Mutations in a minibinder against GTP cyclohydrolase 1

The target, GTP cyclohydrolase 1: MEKHQLELIELAIKDTLHVIQKQEGGKLREGLQETPKRYAKAMAHWFSGYGADIADILKVFEDGADNYDQMVVVKDIPIYSHCEHHIAPIFGTATIAYIPNGKIVGLSKLSRLADAFARRLQVQERLTTQIADALQEHLEPLGVGVLIRARHMCMESRGICQQGHHTITTALHGVIKDEPETRAEFMSLAN

The starting binder: MREFLENLSEDELADLQVVFLAEAFRRMRERGGRRRRRPLVIDAADVQDPVKFYEIAEEMLEELR

Predicted structure:
Amino acid sequence: MEKHQLELIELAIKDTLHVIQKQEGGKLREGLQETPKRYAKAMAHWFSGYGADIADILKVFEDGADNYDQMVVVKDIPIYSHCEHHIAPIFGTATIAYIPNGKIVGLSKLSRLADAFARRLQVQERLTTQIADALQEHLEPLGVGVLIRARHMCMESRGICQQGHHTITTALHGVIKDEPETRAEFMSLAN
Amino acid sequence: MREFLENLSEDELADLQVVFLAEAFRRMRERGGRRRRRPLVIDAADVQDPVKFYEIAEEMLEELR
Repeated sequence: MEKHQLELIELAIKDTLHVIQKQEGGKLREGLQETPKRYAKAMAHWFSGYGADIADILKVFEDGADNYDQMVVVKDIPIYSHCEHHIAPIFGTATIAYIPNGKIVGLSKLSRLADAFARRLQVQERLTTQIADALQEHLEPLGVGVLIRARHMCMESRGICQQGHHTITTALHGVIKDEPETRAEFMSLAN
Repeated sequence: MREFLENLSEDELADLQVVFLAEAFRRMRERGGRRRRRPLVIDAADVQDPVKFYEIAEEMLEELR
């Protein structure tokens, strides 16, 4: 995000804070003077996923073996995203699995893949599907499993204001989708 | 060794993990029970720490010896 784009965000937030604090009267409190600048920087991070090069993240290694039949699972990948409806936090974890078919990727790349889609304005089901579809497209695995368990601030901080609710979404491809025993194994590891 | 691991870039860490996965799969194929495969499962926190990952990877490979 370029400097002039950050400055536009900063100005918009400053105006927003004036509206919010005007309910208390007077000028912005000292603690809010630097808030627009800090918020603009935070937004640059939170929405950095739009610039991600998915193909580069998922650059594969071919190891020459075509008889892999092993599910690889990375559990509890932190997920920090924002709902597109209210720009409110969505936070929780993803479990990502695939069964290689001659192409493997570094385990840490699965977290980077998740961040690439999470660092956007999102809907949780779309986030889950985008991760799974990217793995399917670039690794051409025998199967893919993605499960996200997340809380939504817009649900917890509005209305009844209850804590502890989680939304679970899944996206599956290949043998993890189509074979009941393999699907059950993934769901058991992800929960 | 610790200093080497702590200085790995993210891409270098990912490359190390590919080497680990390839070797682990090779050992699993060689041990028998070849038609039954247990998932290879690791927590994301352990994946992101090069020193912790290396320790876990060595333990997993030793168990597959």

All structures and effects on binding described here are computed predictions, not measurements.

1. The starting binder is the first template, the design to beat. What does R38E do in its loop? Prediction: The modelled interaction is essentially unchanged, and the template stays. Either residue hydrogen-bonds to target Q70 through its backbone, which probably explains why reversing the side chain's charge matters little.

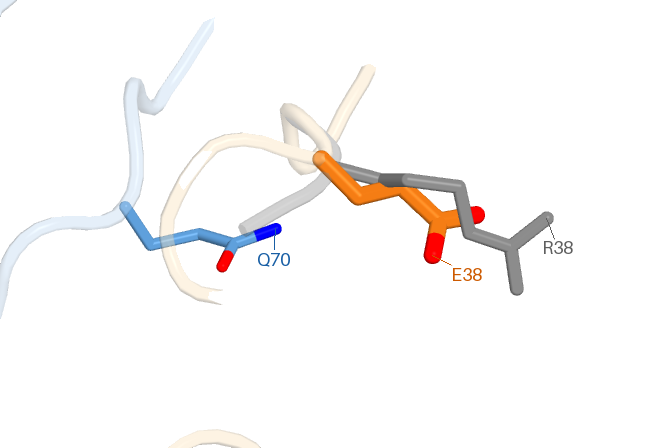
Binder mutation R38E beside target Q70, with the old side chain in gray, the new one in orange and the target in blue. Dashes in these pictures mark polar contacts in a single prediction; only those that persist from model to model count as bonds in the text.

2. How does V41A, in the binder's strand, compare with the template? Prediction: It performs about equally in silico and is not kept. Valine touches target V73, K75 and L189, while alanine reaches only V73. Binder D43 gains a salt bridge to target K75 as binder E10 loses its bridge to target R112, so gains and losses may offset each other.

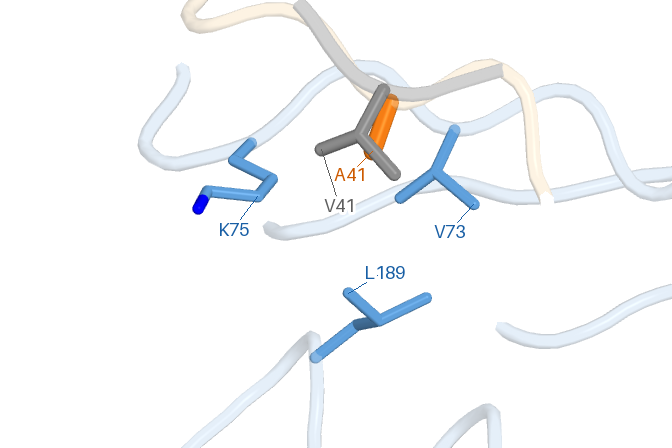
V41A with target V73, K75 and L189.

3. What follows from F25M in the binder's second helix? Prediction: The calculation has no real preference, so phenylalanine stays. Its ring rests against target Y68, Q70, V72 and P100. Methionine retains Y68 and P100 and adds target I104, suggesting that a long, flexible side chain can stand in for the ring.

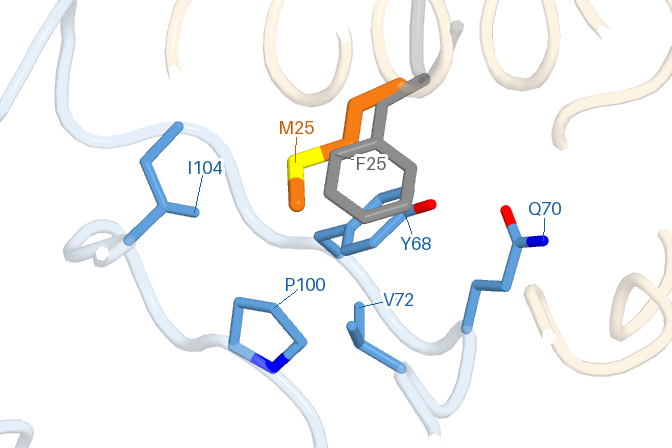
F25M with target Y68, Q70, V72, P100 and I104.

4. What if F25M comes with A44Y, in the binder's third helix? Prediction: This design underperforms the template in silico. Methionine contacts target Y68, V72 and P100. Tyrosine preserves alanine's backbone bond to target K75 and contact with I77, and extends to target P78 and S111, while binder Q48 loses its hydrogen bond to S111. Since F25M alone is neutral, the bulky tyrosine is the likelier cause, despite some new contacts elsewhere.

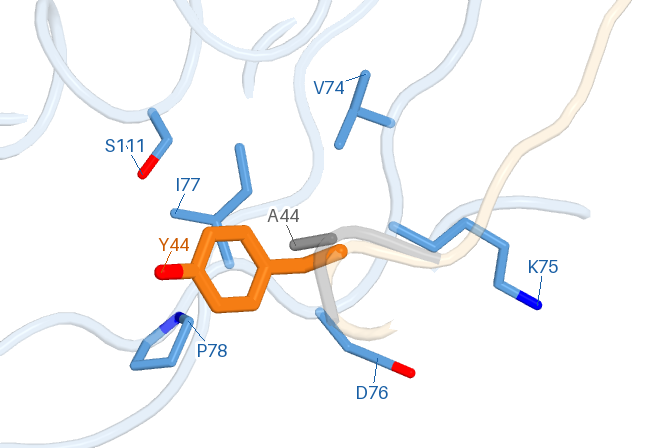
A44Y with target K75, I77, P78 and S111.

5. How does the binder fare with F25E? Prediction: The modelled interaction gets weaker. Glutamate still meets target Y68 but gives up Q70, V72 and P100. A shorter, negatively charged side chain seems a poor replacement for the ring on this largely nonpolar patch.

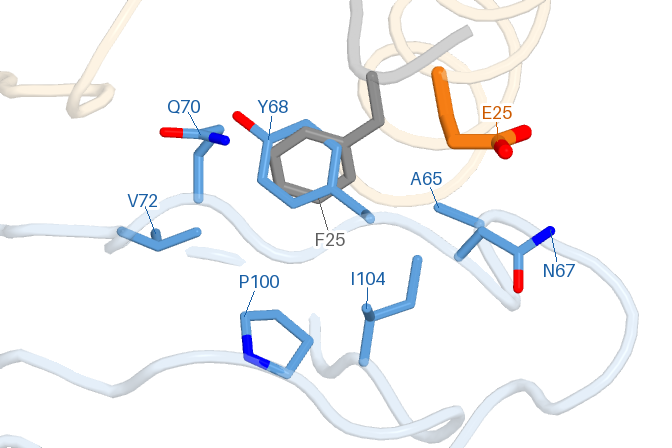
F25E among target residues including Y68, Q70, V72 and P100.

6. What is the effect of L40G and I42V together in the binder's strand? Prediction: The pair is strongly disfavored by the calculation. Backbone hydrogen bonds to target M71, V73 and K75 all persist, and valine adds a contact with target V74, so the contacts do not explain the drop. Flexible glycine may destabilize the strand, but neither mutation is tested alone.

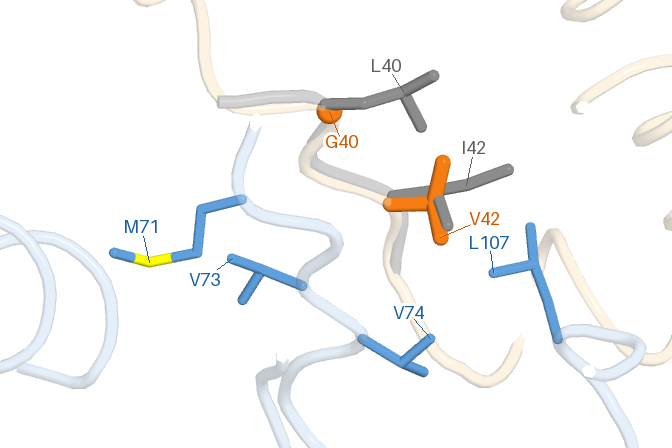
L40G and I42V with target M71, V73, V74 and L107.

7. Where does F25V leave the binder? Prediction: It is predicted to bind more weakly than the template. Like glutamate, valine retains only target Y68. Being nonpolar is apparently not enough, and the position seems to need the reach that carries phenylalanine and methionine to target P100.

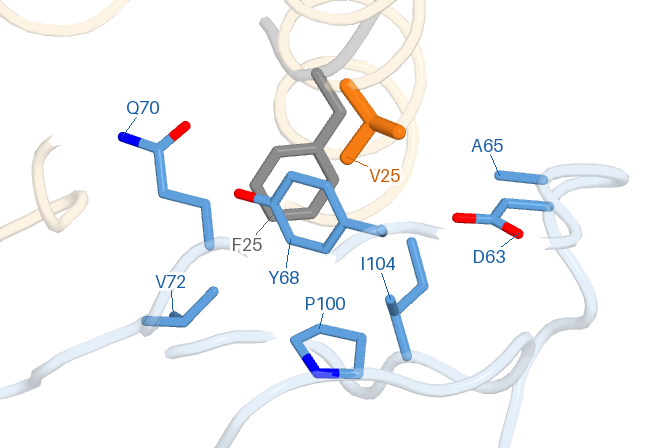
F25V among target residues including Y68, Q70, V72 and P100.

8. What happens with V18A in the binder's second helix? Prediction: The design roughly ties with the template in silico and is not adopted. Alanine holds on to target F61 but loses I104 and V105. Neighboring binder V19 now leans on F61 too, which may compensate.

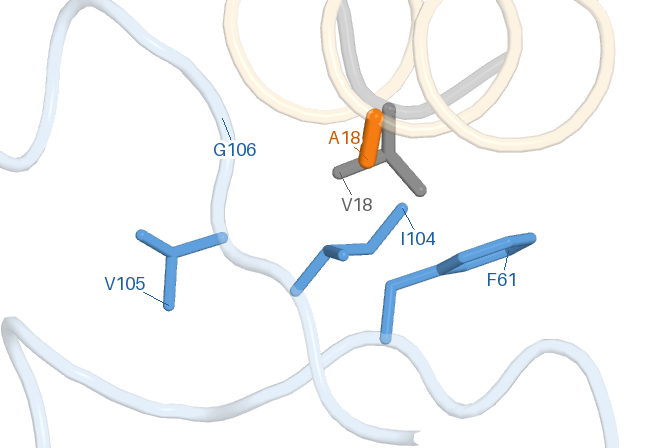
V18A with target F61, I104, V105 and G106.

9. How does V18Y do alongside the loop mutation R37N? Prediction: The calculation disfavors the combination. Tyrosine contacts target F61 and I104 but not V105. Asparagine gives up arginine's salt bridge to target D69 and only grazes target Q70, and binder E10 loses its bridge to target R112. Either the ring's bulk or the lost charge pairs could be responsible.

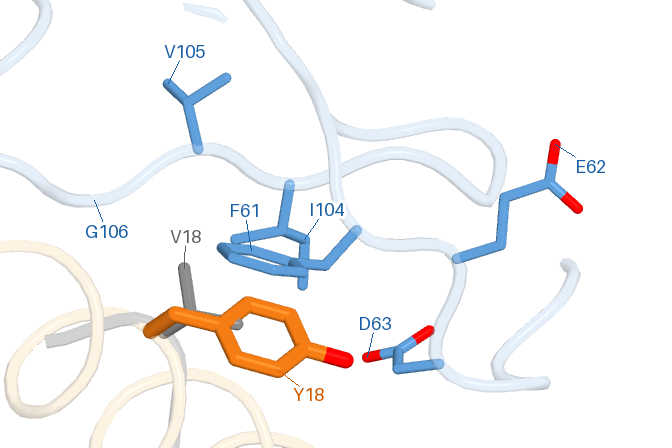
V18Y among target residues including F61, I104 and V105.

10. What comes of A22P in the binder's second helix plus L40F in its strand? Prediction: The modelled interaction gets much weaker. Proline lies against target G64 and I104, where alanine made only glancing contacts, and phenylalanine adds target V72 and L107 while preserving the strand pairing. However, binder V18 loses target V105, and binder F25 loses target Q70. Proline may distort the helix, or the new ring may crowd the interface; this design cannot separate the two.

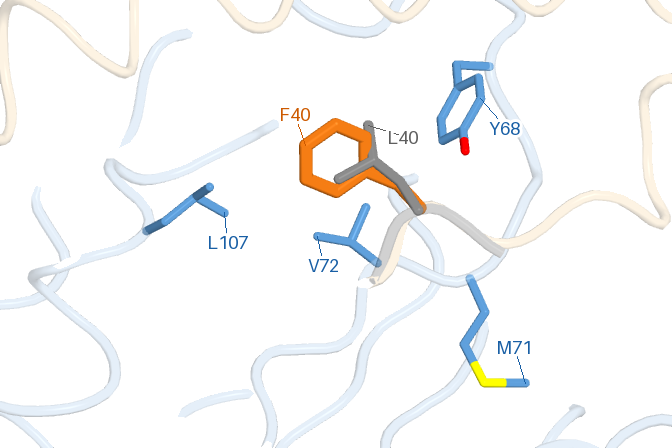
L40F with target Y68, M71, V72 and L107.

11. What do R37P and I42L do together? Prediction: Computed binding stays about level, and the template is retained. Proline trades the salt bridge with target D69 for contact with target Q70. Leucine keeps the backbone bonds to target V73 and K75 and also reaches target L107. Either the bridge is dispensable or the new contacts make up for it.

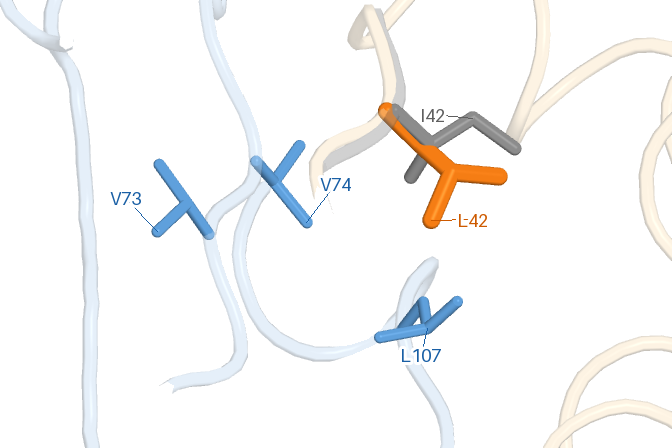
I42L with target V73, V74 and L107.

12. How does the binder respond to E10Q, in its second helix, with A44G? Prediction: The calculation sees little difference, and neither mutation is kept. Glutamine cannot form the salt bridge to target R112. Glycine loses the contact with target I77 but maintains the backbone bond to target K75. Neither lost contact appears essential, though new ones, from binder I42 to target L107 and binder Q48 to target S111, may mask a cost.

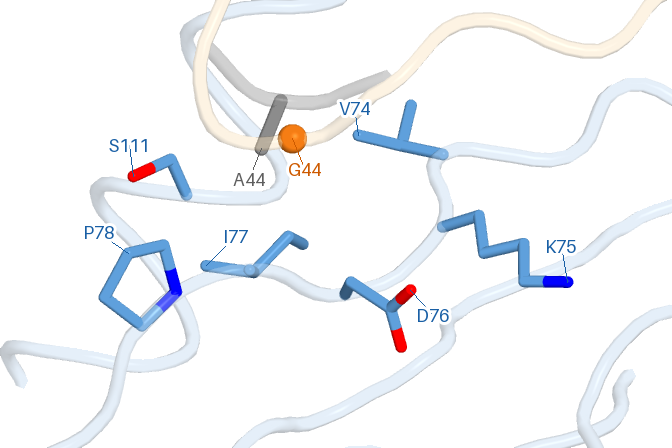
A44G among target residues including K75, I77 and S111.

13. What does I42F alone do in the binder's strand? Prediction: It outperforms the template in silico and takes its place. The backbone bonds to target V73 and K75 remain, and the ring settles against target L107. Leucine also reaches L107 in design 11 without a net gain, so the larger aromatic surface may cover this nonpolar spot more fully.

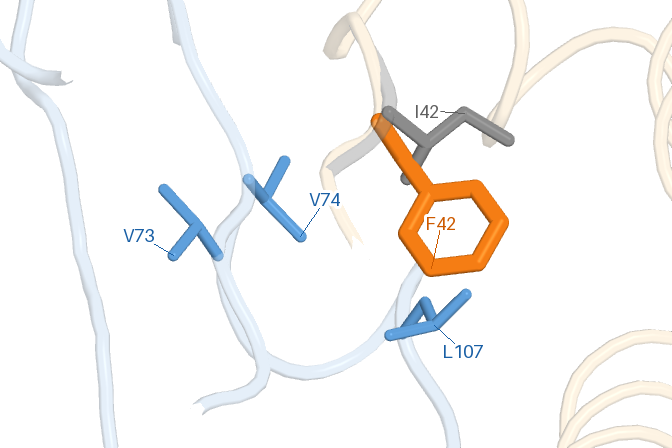
I42F with target V73, V74 and L107.

14. With I42F in place, what is the result of Q17M and F25M in the second helix? Prediction: The design is expected to bind more weakly. Binder Q17 hydrogen-bonds to the backbone of target L107 and S108 and to the S108 side chain. Its replacement lies along target G106, L107 and S108 without those bonds. Binder M25 loses target Q70 and V72, but F25M is neutral on the earlier template, so the missing hydrogen bonds are the likelier cause.

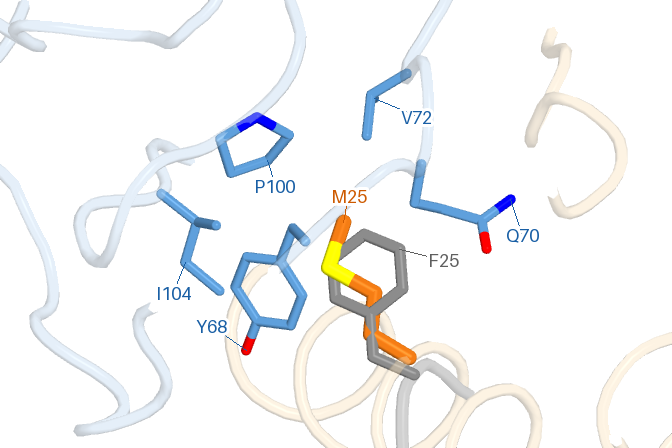
F25M with target Y68, Q70, V72, P100 and I104.

15. How do A22R and F25R fare on that same helix? Prediction: The modelled interaction gets stronger, and both join I42F in the template. Where alanine only brushed the target, binder R22 hydrogen-bonds to the backbone of target E62 and contacts G64. Binder R25 leaves target V72 and I104 but keeps P100, adds A65, forms a salt bridge with D63 and hydrogen-bonds to Q70 and the Y68 backbone. Long, positive side chains plausibly suit this acidic target loop, though neither mutation can be credited alone.

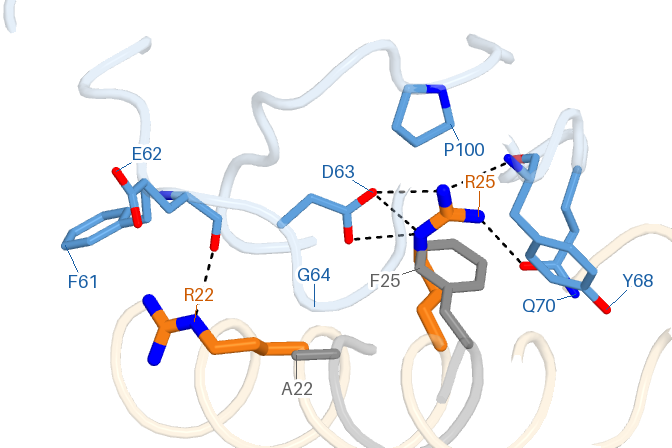
A22R and F25R with target E62, D63, G64, Y68, Q70 and P100.

16. What about R29K, a turn further along the binder's helix? Prediction: It is on a par with the template in silico, so arginine stays. Both residues touch target A65 and Y68 and hydrogen-bond to the backbone of target D66. Lysine adds a salt bridge to D66, perhaps too exposed to water to contribute much.

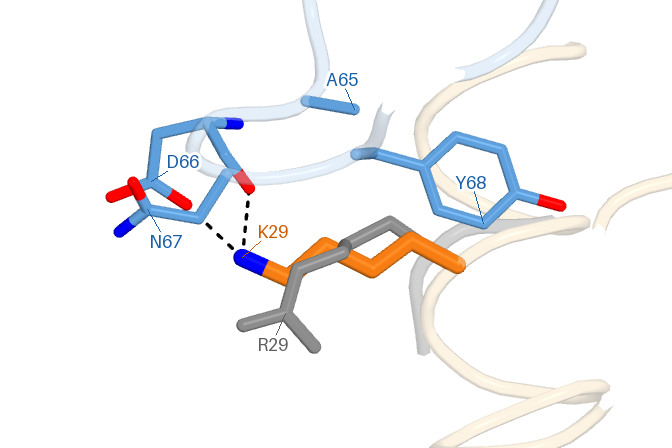
R29K with target A65, D66, N67 and Y68.

17. What does V18P do to the binder? Prediction: Modelled binding hardly moves, and the template stands. Proline keeps target F61 and exchanges V105 for I104 and G106. Binder D15 gains a salt bridge to target K59, while binder E10 and R22 lose their bonds to target R112 and E62, respectively. These shifts may balance out, even though proline usually strains a helix.

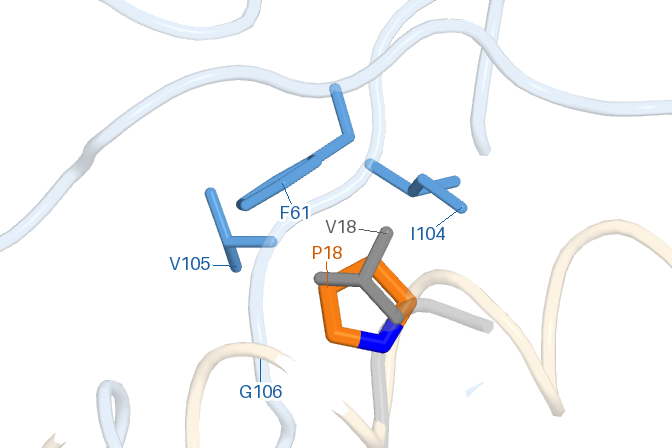
V18P with target F61, I104, V105 and G106.

The best overall is design 15, which carries A22R, F25R and I42F. It has a confidently modelled interface and is predicted to bind far more tightly than the starting binder.

Its sequence: MREFLENLSEDELADLQVVFLREARRRMRERGGRRRRRPLVFDAADVQDPVKFYEIAEEMLEELR

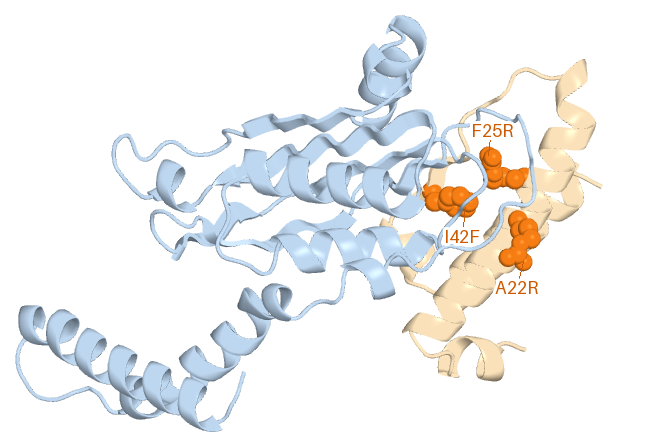
The final complex, with the target in pale blue, the binder in pale orange and the side chains of A22R, F25R and I42F as orange spheres.

Against this target, the predictions favor a binder whose residues 40 to 44 pair backbone to backbone with target M71, V73 and K75, with an aromatic side chain at binder position 42 against target L107. On the binder's second helix, they favor a hydrogen-bonding glutamine at 17 for target L107 and S108, and arginines together at 22 and 25 for the acidic loop around target E62 and D63. Binder positions 18, 29, 38 and 41 tolerate at least some substitutions without gaining from them.

The calculation disfavors valine or glutamate at binder position 25, which seems to need a long side chain. Paired mutations give less certain grounds for avoiding methionine at 17, tyrosine at 44, and V18Y with R37N. The largest predicted losses come from L40G with I42V and from A22P with L40F, so the cautious choice is to keep leucine at binder position 40, a large side chain at 42, and proline away from 22.